# A nanobody against the strands and loops of an SRPBCC family protein

An exposed β-sheet sets a binder a mixed chemical problem: nonpolar side chains need to be covered, while the polar and charged groups among them need either a partner or continued access to water. The site considered here, on an SRPBCC family protein from Dothideomycetidae, combines such strands with neighbouring loops. The binder is a nanobody.

Target sequence: MVHIHTQTEIAASPEKVREIFLDFAKLSEWHKTVFKEIHYAPGKTSPDVGDKLKVIGEGMTFEPIVVENSAQKFAWIGSLPYIFTGVHAYHFRHSQENPGNTTFVQEENFSGLLSFLMWTSMGSRTKAGFEKINADLKARAESS

Starting nanobody: EVQLVESGGGLVQAGGSLRLSCVASGITISGRFMAWYRQPPGNERDWVATIMGINPVYADSVKGRFTVSRDNAKNTLYLQMNSLEPEDTATYYCWDFDDRIWGQGTLVTVSS

Predicted starting complex, target first:
């Protein structure tokens, strides 16, 4: 099992941060590197539980399935059959340090036969990517 | 008609165990992408665990304490819950990703 965790404080409400993050049609306005495009399921304008999304990332495309979409958490599962399963969670938590603001948390857990190899070859680059998303989202949310 | 029926909920002391069952009809659960969710009182529905092919996946809050499994002969999905905590109190739902249906839920109450 490989676990990656990042967090950042964002001077905006959890509701605003969540709205910005899940508006995938505007993703390219604030973030262009780790995720180039995220597409809702066909005919959809929101990422509901059970929806298969299409994520076009840097160097790879995958189709995760949404497992949670609530006021403070969005999560999906991505897998390559018989190889690995990864759970990625985005948390829009009320900040304890700065009431009214958001503690934005990203967590990723990989499991399966190749999870160790993915960590040794991709782990630090993956965490840096999460931190880039954090910074870009923070800049977007704080700019109004 | 596809139906999922959960059972096995009840009142249990903290530290105790329960096994929930989700009996499916109208589909064969073998190989299906299925999950357990829970809705704590006054809160939104949370993902608990998923089973995809041979790989179960768990939410961090239940990892090491809960086990999802299926019995294809009985067409039943199980959730074994050990080391229960008051925070596990919720209505538990079974979900089938292919047909996108919920069961009616089974209430679990964990007392301190």
């Amino acid at each position: 099992m490989v676990h990656i965790h990042t967090q950042t404080e964002i001077a905006a409400s959890p509701e605003k941060v969540r709205e910005i993050f899940l508006d995938f049609a505007k993703l390219s306005e604030w973030h262009k590197t780790v995720f180039k495009e995220i597409h809702y399921a066909p005919g959809k304008t929101s990422p509901d539980v059970g929806d298969k999304l299409k994520v076009i990332g840097e160097g790879m495309t995958f189709e995760p399935i949404v497992v949670e979409n609530s006021a403070q958490k969005f999560a999906w599962i991505g897998s390559l059959p018989y190889i690995f399963t990864g759970v990625h969670a985005y948390h829009f938590r009320h900040s304890q340090e700065n009431p009214g603001n958001t503690t934005f948390v990203q967590e990723e857990n990989f499991s399966g036969l190749l999870s160790f190899l993915m960590w040794t070859s991709m782990g630090s680059r993956t965490k840096a990517g999460f931190e880039k998303i954090n910074a870009d989202l923070k800049a977007r949310a704080e700019s109004s | 008609e596809v139906q999922l029926v959960e059972s096995g909920g009840g009142l249990v002391q903290a530290g105790g165990s329960l096994r929930l069952s989700c009996v499916a009809s109208g589909i064969t659960i073998s190989g299906r992408f299925m999950a357990w969710y829970r809705q704590p009182p006054g809160n939104e529905r949370d993902w608990v665990a998923t089973i995809m092919g041979i790989n179960p996946v768990y939410a961090d809050s239940v990892k090491g304490r809960f086990t999802v499994s299926r019995d294809n002969a009985k067409n039943t999905l199980y959730l074994q819950m050990n080391s229960l905590e008051p925070e596990d109190t919720a209505t538990y739902y079974c979900w089938d990703f292919d047909d996108r249906i919920w069961g009616q839920g089974t209430l679990v109450t964990v007392s301190s």

Residues are numbered sequentially along each chain, not by an antibody convention. All structures and outcomes here are computed predictions, with no affinity measurement behind them.

At the start, the binder's framework residues Y37, E44 and W47 lie along target residues V67, E68, S70 and A71 and hydrogen-bond to the backbone there. CDR1 touches target I65, CDR2 covers I77, T85 and V87, and CDR3 meets the loop from V49 to D51. Each design is made from, and compared with, the best one so far, called the template. All mutations are in the binder.

## CDR2 on the sheet and CDR3 at the acidic loop

M52K, in CDR2, leaves the modelled interaction about the same. The methionine rests against target I77, whereas the lysine hydrogen-bonds to target S79, and binder F33 picks up contact with I77. A nonpolar contact seems to be traded for a polar one of similar worth. The starting design remains the template.

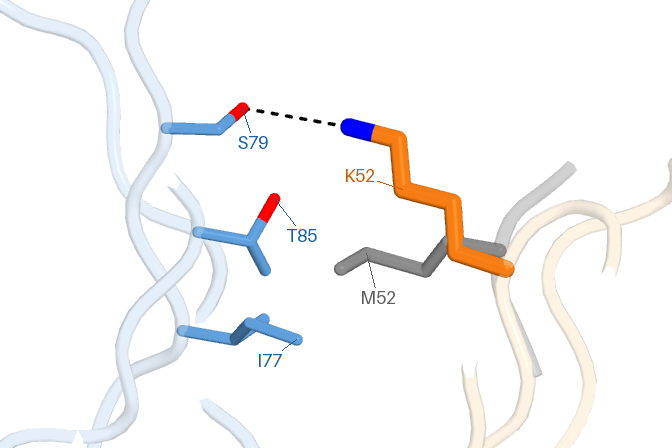
M52K beside target I77, S79 and T85, with the old side chain gray, the new one orange and target residues blue. Only one of the repeated predictions is pictured each time, with dashes for its possible hydrogen bonds; the text counts only contacts that most of the models share.

R100K, in CDR3, brings no appreciable predicted change and is not adopted. The arginine forms a salt bridge with target D51, lies against G50 and hydrogen-bonds to the backbone of V49 and G50, but it also sits near the like charge of target K44. Lysine keeps the salt bridge and the G50 contact, giving up both the backbone bonds and the proximity to K44.

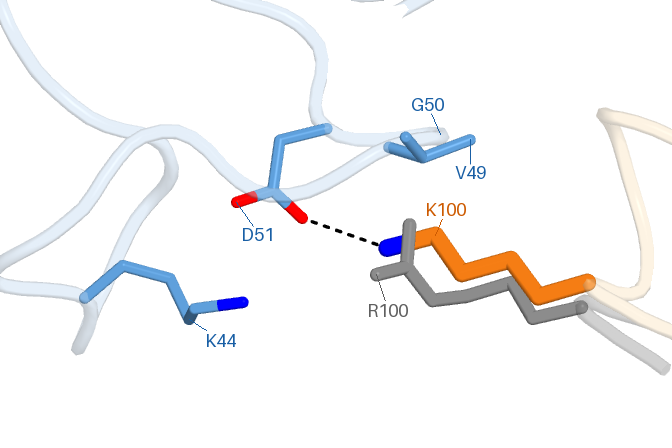
R100K with target K44, V49, G50 and D51.

With V57H in CDR2, the modelled interface is essentially unchanged. Histidine covers target T85 and V87 as valine does, while contact with target I77 passes from binder T50 to F33. The position evidently has room for a ring, but this one offers no advantage and is set aside.

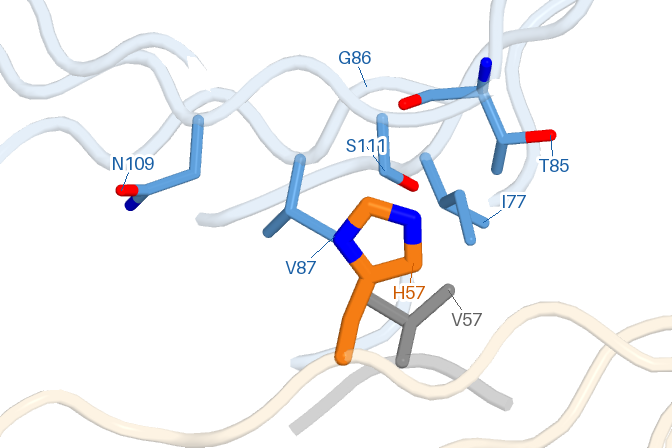
V57H near target I77, T85, G86 and V87.

R100Q makes the modelled interaction weaker, and the binder no longer takes up a well-defined position. Glutamine can donate hydrogen bonds but cannot form a salt bridge with target D51. Since lysine is tolerated here, the missing positive charge is the likely cause.

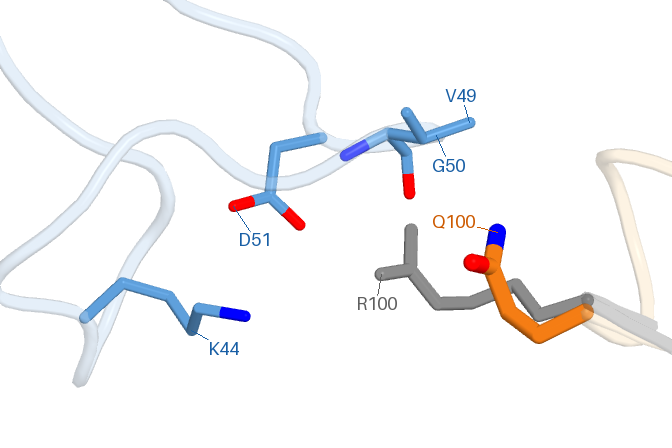
R100Q laid onto the template's pose, with target K44, V49, G50 and D51.

## CDR1 and CDR3 around the hydrophobic patch

F33Y in CDR1 together with F97K in CDR3 gives a predicted loss, with no reliable model of the complex. In the template, F33 touches target I65, and F97 lies across target G50, I65 and V67. A charged amine would suit that nonpolar surface poorly, although its effect cannot be separated from that of the new hydroxyl at position 33.

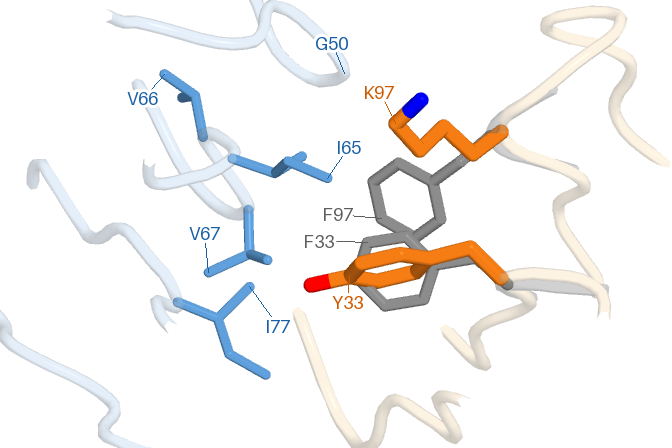
F33Y and F97K near target G50, I65, V67 and I77.

Under R100N the modelled interface deteriorates, and the binder's placement becomes uncertain. Asparagine is neutral like glutamine, and shorter still. The result supports the inference that target D51 needs a cationic partner, for which an amide is no substitute.

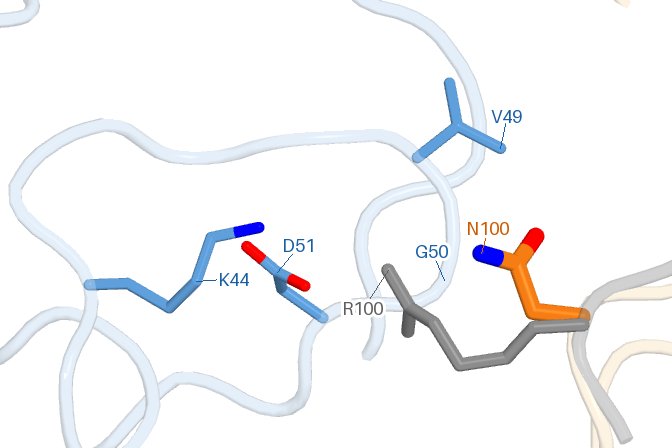
R100N superimposed on the template's pose, with target K44, V49, G50 and D51.

F97L alone produces a predicted loss and leaves no dependable binding geometry. Leucine is hydrophobic, but it is smaller than phenylalanine and branched rather than flat. Spanning target G50, I65 and V67 probably takes the broad face of a ring, which can lie close against a glycine.

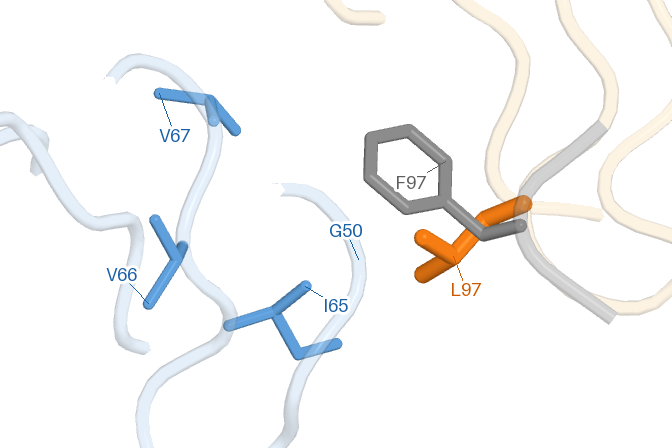
F97L with target G50, I65, V66 and V67.

When F33G accompanies F97L, the modelled interaction again gets weaker and the complex is poorly defined. Both rings that cover target I65 are removed. Because F97L is harmful by itself, this design says little about the glycine.

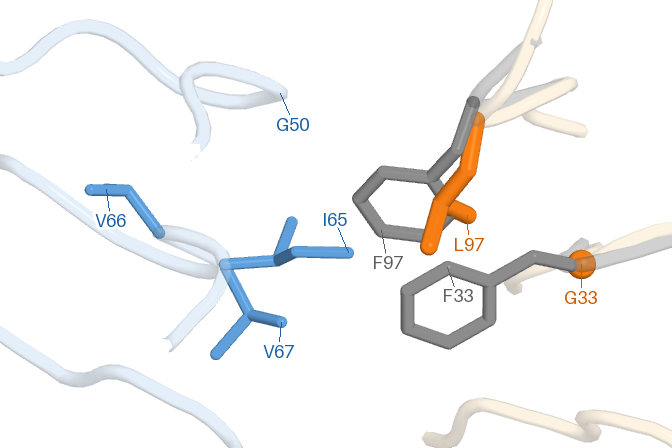
F33G and F97L placed on the template's pose, near target G50, I65 and V67.

W95F combined with R100K, both in CDR3, yields a predicted gain. Tryptophan touches target V49, while the smaller phenylalanine reaches both V49 and G50; K100 retains the salt bridge with target D51. Elsewhere, binder F33 gains contact with target I77, and binder D60 loses its hydrogen bond to target N109. As R100K alone is neutral, the gain plausibly comes from a better-fitting ring at position 95, perhaps in concert with the lysine. This design becomes the template.

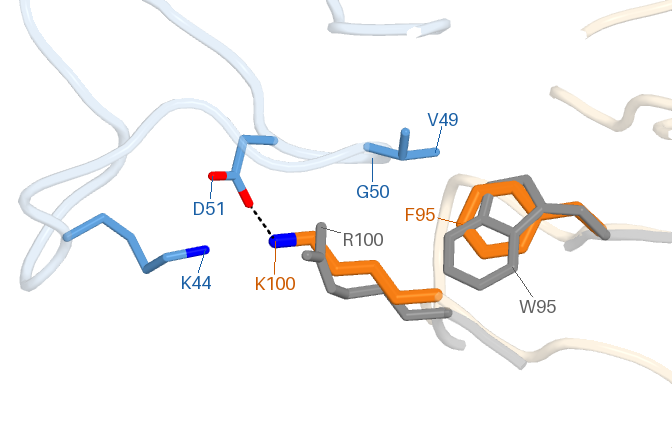
W95F and R100K beside target K44, V49, G50 and D51.

N55S in CDR2 with F95K causes a large predicted loss, and no credible arrangement of the complex emerges. N55 only grazes target G112, whereas F95 sits against target V49 and G50. Putting a charge in place of that ring is the likelier source of harm, though neither mutation is tested alone.

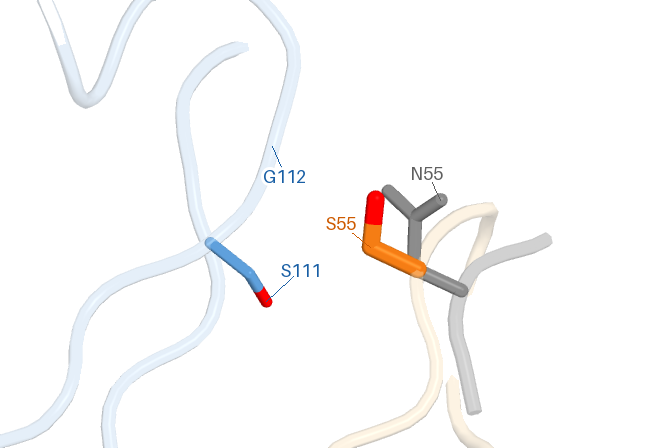
N55S near target S111 and G112.

K100Y makes the modelled interaction much weaker, leaving the binder without a settled position. Tyrosine might cover target G50 as the lysine does, but it has no charge to offer D51. Every neutral residue tried here fares worse than a basic one.

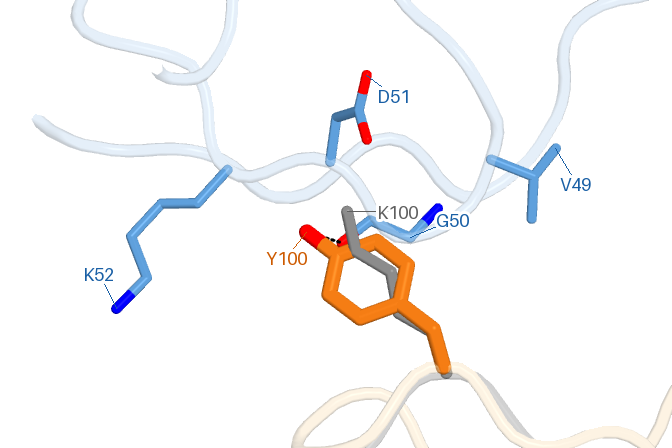
K100Y with target V49, G50, D51 and K52.

With V57H and F95L together, the modelled interface deteriorates sharply and its geometry is in doubt. In the template, V57 touches target V87, and F95 touches V49 and G50. Histidine was harmless in the starting design, so suspicion falls on the leucine, which may cover the loop less well than an aromatic ring.

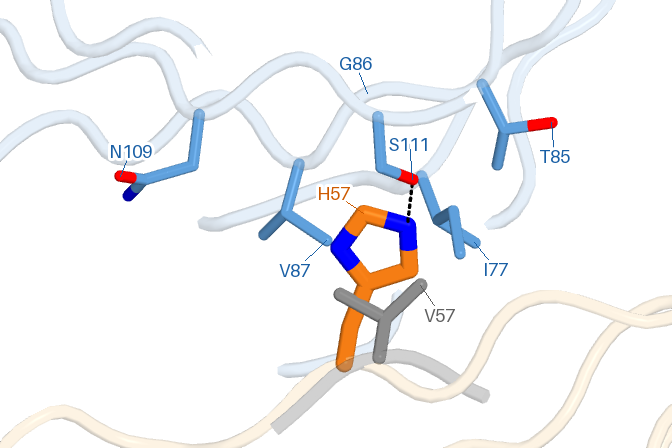
V57H among target I77, T85, G86 and V87.

F33M makes the modelled interaction stronger. Phenylalanine touches target I65 and I77, methionine only I65, and binder F95 also loses its contact with target G50. These contacts do not explain the gain, though a flexible side chain may settle more easily beside I65. The mutation is carried into the template.

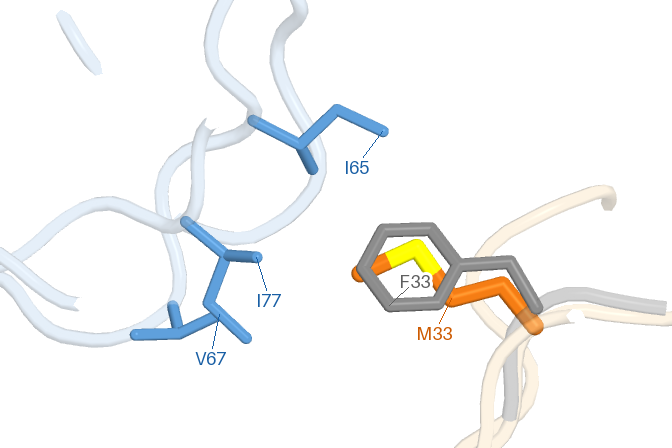
F33M with target I65, V67 and I77.

## The strands beneath CDR2 and the adjoining patch

M52K paired with V57Y improves the modelled interface. Lysine again exchanges contact with target I77 for a hydrogen bond to S79. Tyrosine keeps the valine's contacts in this template, with target I77, T85 and V87, and adds contact with G86 and a hydrogen bond to T85. A large ring bearing a hydroxyl suits this partly polar surface. M52K was neutral earlier, which points to the tyrosine, but the two may cooperate. Both enter the template.

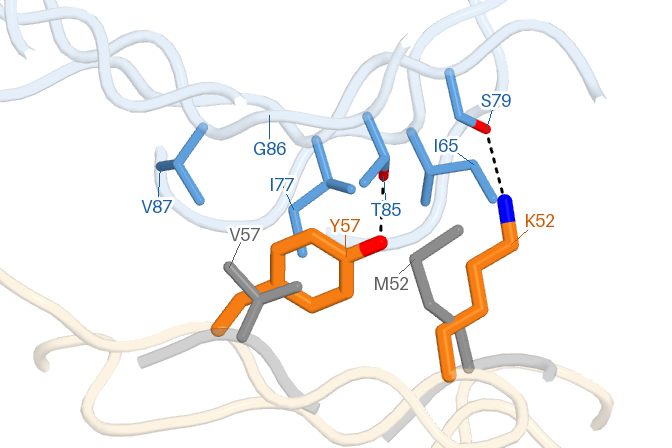
M52K and V57Y over target I77, S79, T85, G86 and V87.

Y57P with F97Y results in a predicted loss. Proline still touches target I77, T85 and V87, but the G86 contact and the hydrogen bond to T85 disappear, as does the bond from binder K52 to target S79. Y97 covers target G50, I65 and V67 as phenylalanine does. The visible damage is therefore in CDR2, although the added hydroxyl at position 97 may carry its own cost.

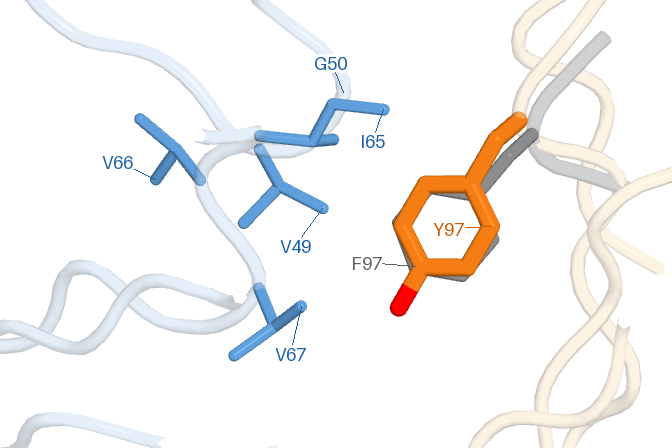
F97Y beside target V49, G50, I65 and V67.

The modelled interaction gets far weaker when Y57L is combined with F97K, and the complex cannot be placed with confidence. Leucine has no hydroxyl for target T85, and lysine brings a charge to the nonpolar patch at I65 and V67. Either mutation could contribute.

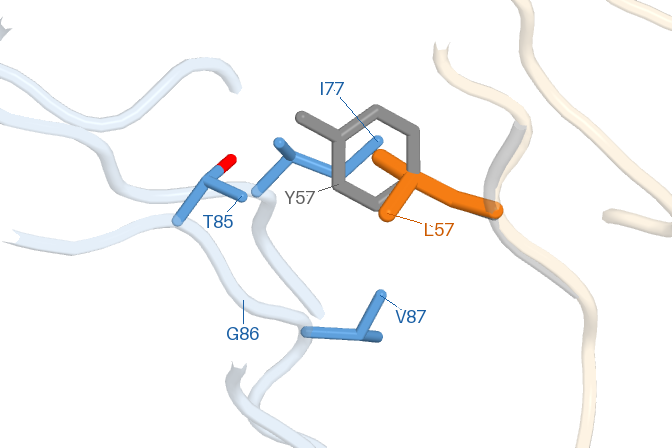
Y57L overlaid on the template's pose, with target I77, T85, G86 and V87.

Y57F with F97A gives a large predicted loss, and the binder shifts on the target. F57 retains the tyrosine's packing and also reaches target M1, but cannot hydrogen-bond to T85, which binder K52 now touches. A97 merely brushes target I65 and the target's own K52. Binder M33, Y37 and E44 lose their packing against target I65, V67 and S70, respectively. This pattern suggests that the ring at position 97 steadies its neighbours, though the missing hydroxyl may also matter.

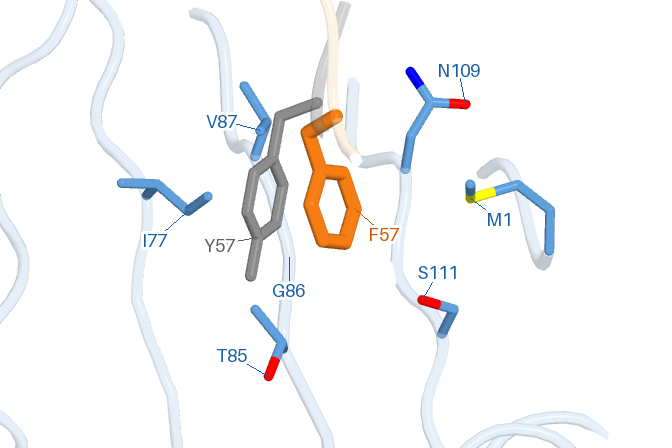
Y57F with target M1, I77, T85, G86 and V87.

K52L weakens the modelled interaction. The hydrogen bond to target S79 is gone, leucine finds no lasting contact in its place, and binder Y57 loses touch with target G86. Methionine and lysine each reach a partner from here, which the shorter, branched leucine apparently cannot. The template is unchanged.

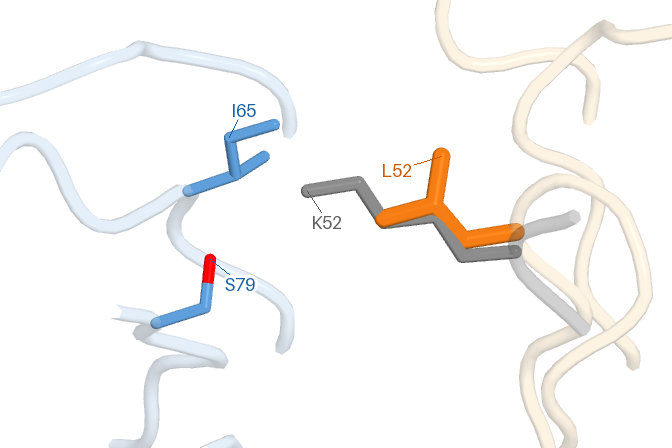
K52L near target I65 and S79.

## The interface as a whole

The best design carries F33M, M52K, V57Y, W95F and R100K. Its modelled interaction is far stronger than that of the starting nanobody, and its interface is predicted with confidence.

Final nanobody: EVQLVESGGGLVQAGGSLRLSCVASGITISGRMMAWYRQPPGNERDWVATIKGINPYYADSVKGRFTVSRDNAKNTLYLQMNSLEPEDTATYYCFDFDDKIWGQGTLVTVSS

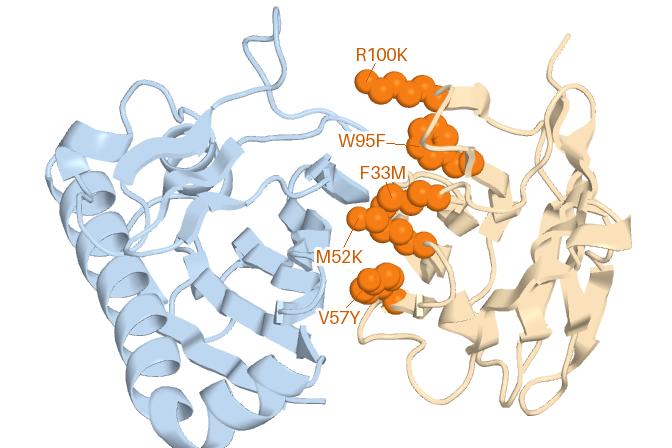
The final complex, with the target pale blue, the binder pale orange and the side chains that differ from the start shown as orange spheres.

The predictions favor a binder with a positive charge at position 100, either lysine or arginine, to pair with target D51. They favor phenylalanine at 97 across target G50, I65 and V67, an aromatic ring at 95 against V49, preferably phenylalanine, and methionine at 33 beside I65. In CDR2, the preferred pair is tyrosine at 57, covering target I77 and T85 to V87 while hydrogen-bonding to T85, and lysine at 52, reaching S79.

Framework Y37, E44 and W47 supply packing and backbone hydrogen bonds in both the starting and final models, but their importance is untested. So is the cost of leaving binder D46 and D60 near the like charges of target E68 and E107.

The changes to avoid are a neutral residue at 100, leucine at 52 or 97 and, on the less direct evidence of paired mutations, a nonaromatic residue at 95, a charged or very small one at 97, or the removal of the tyrosine at 57.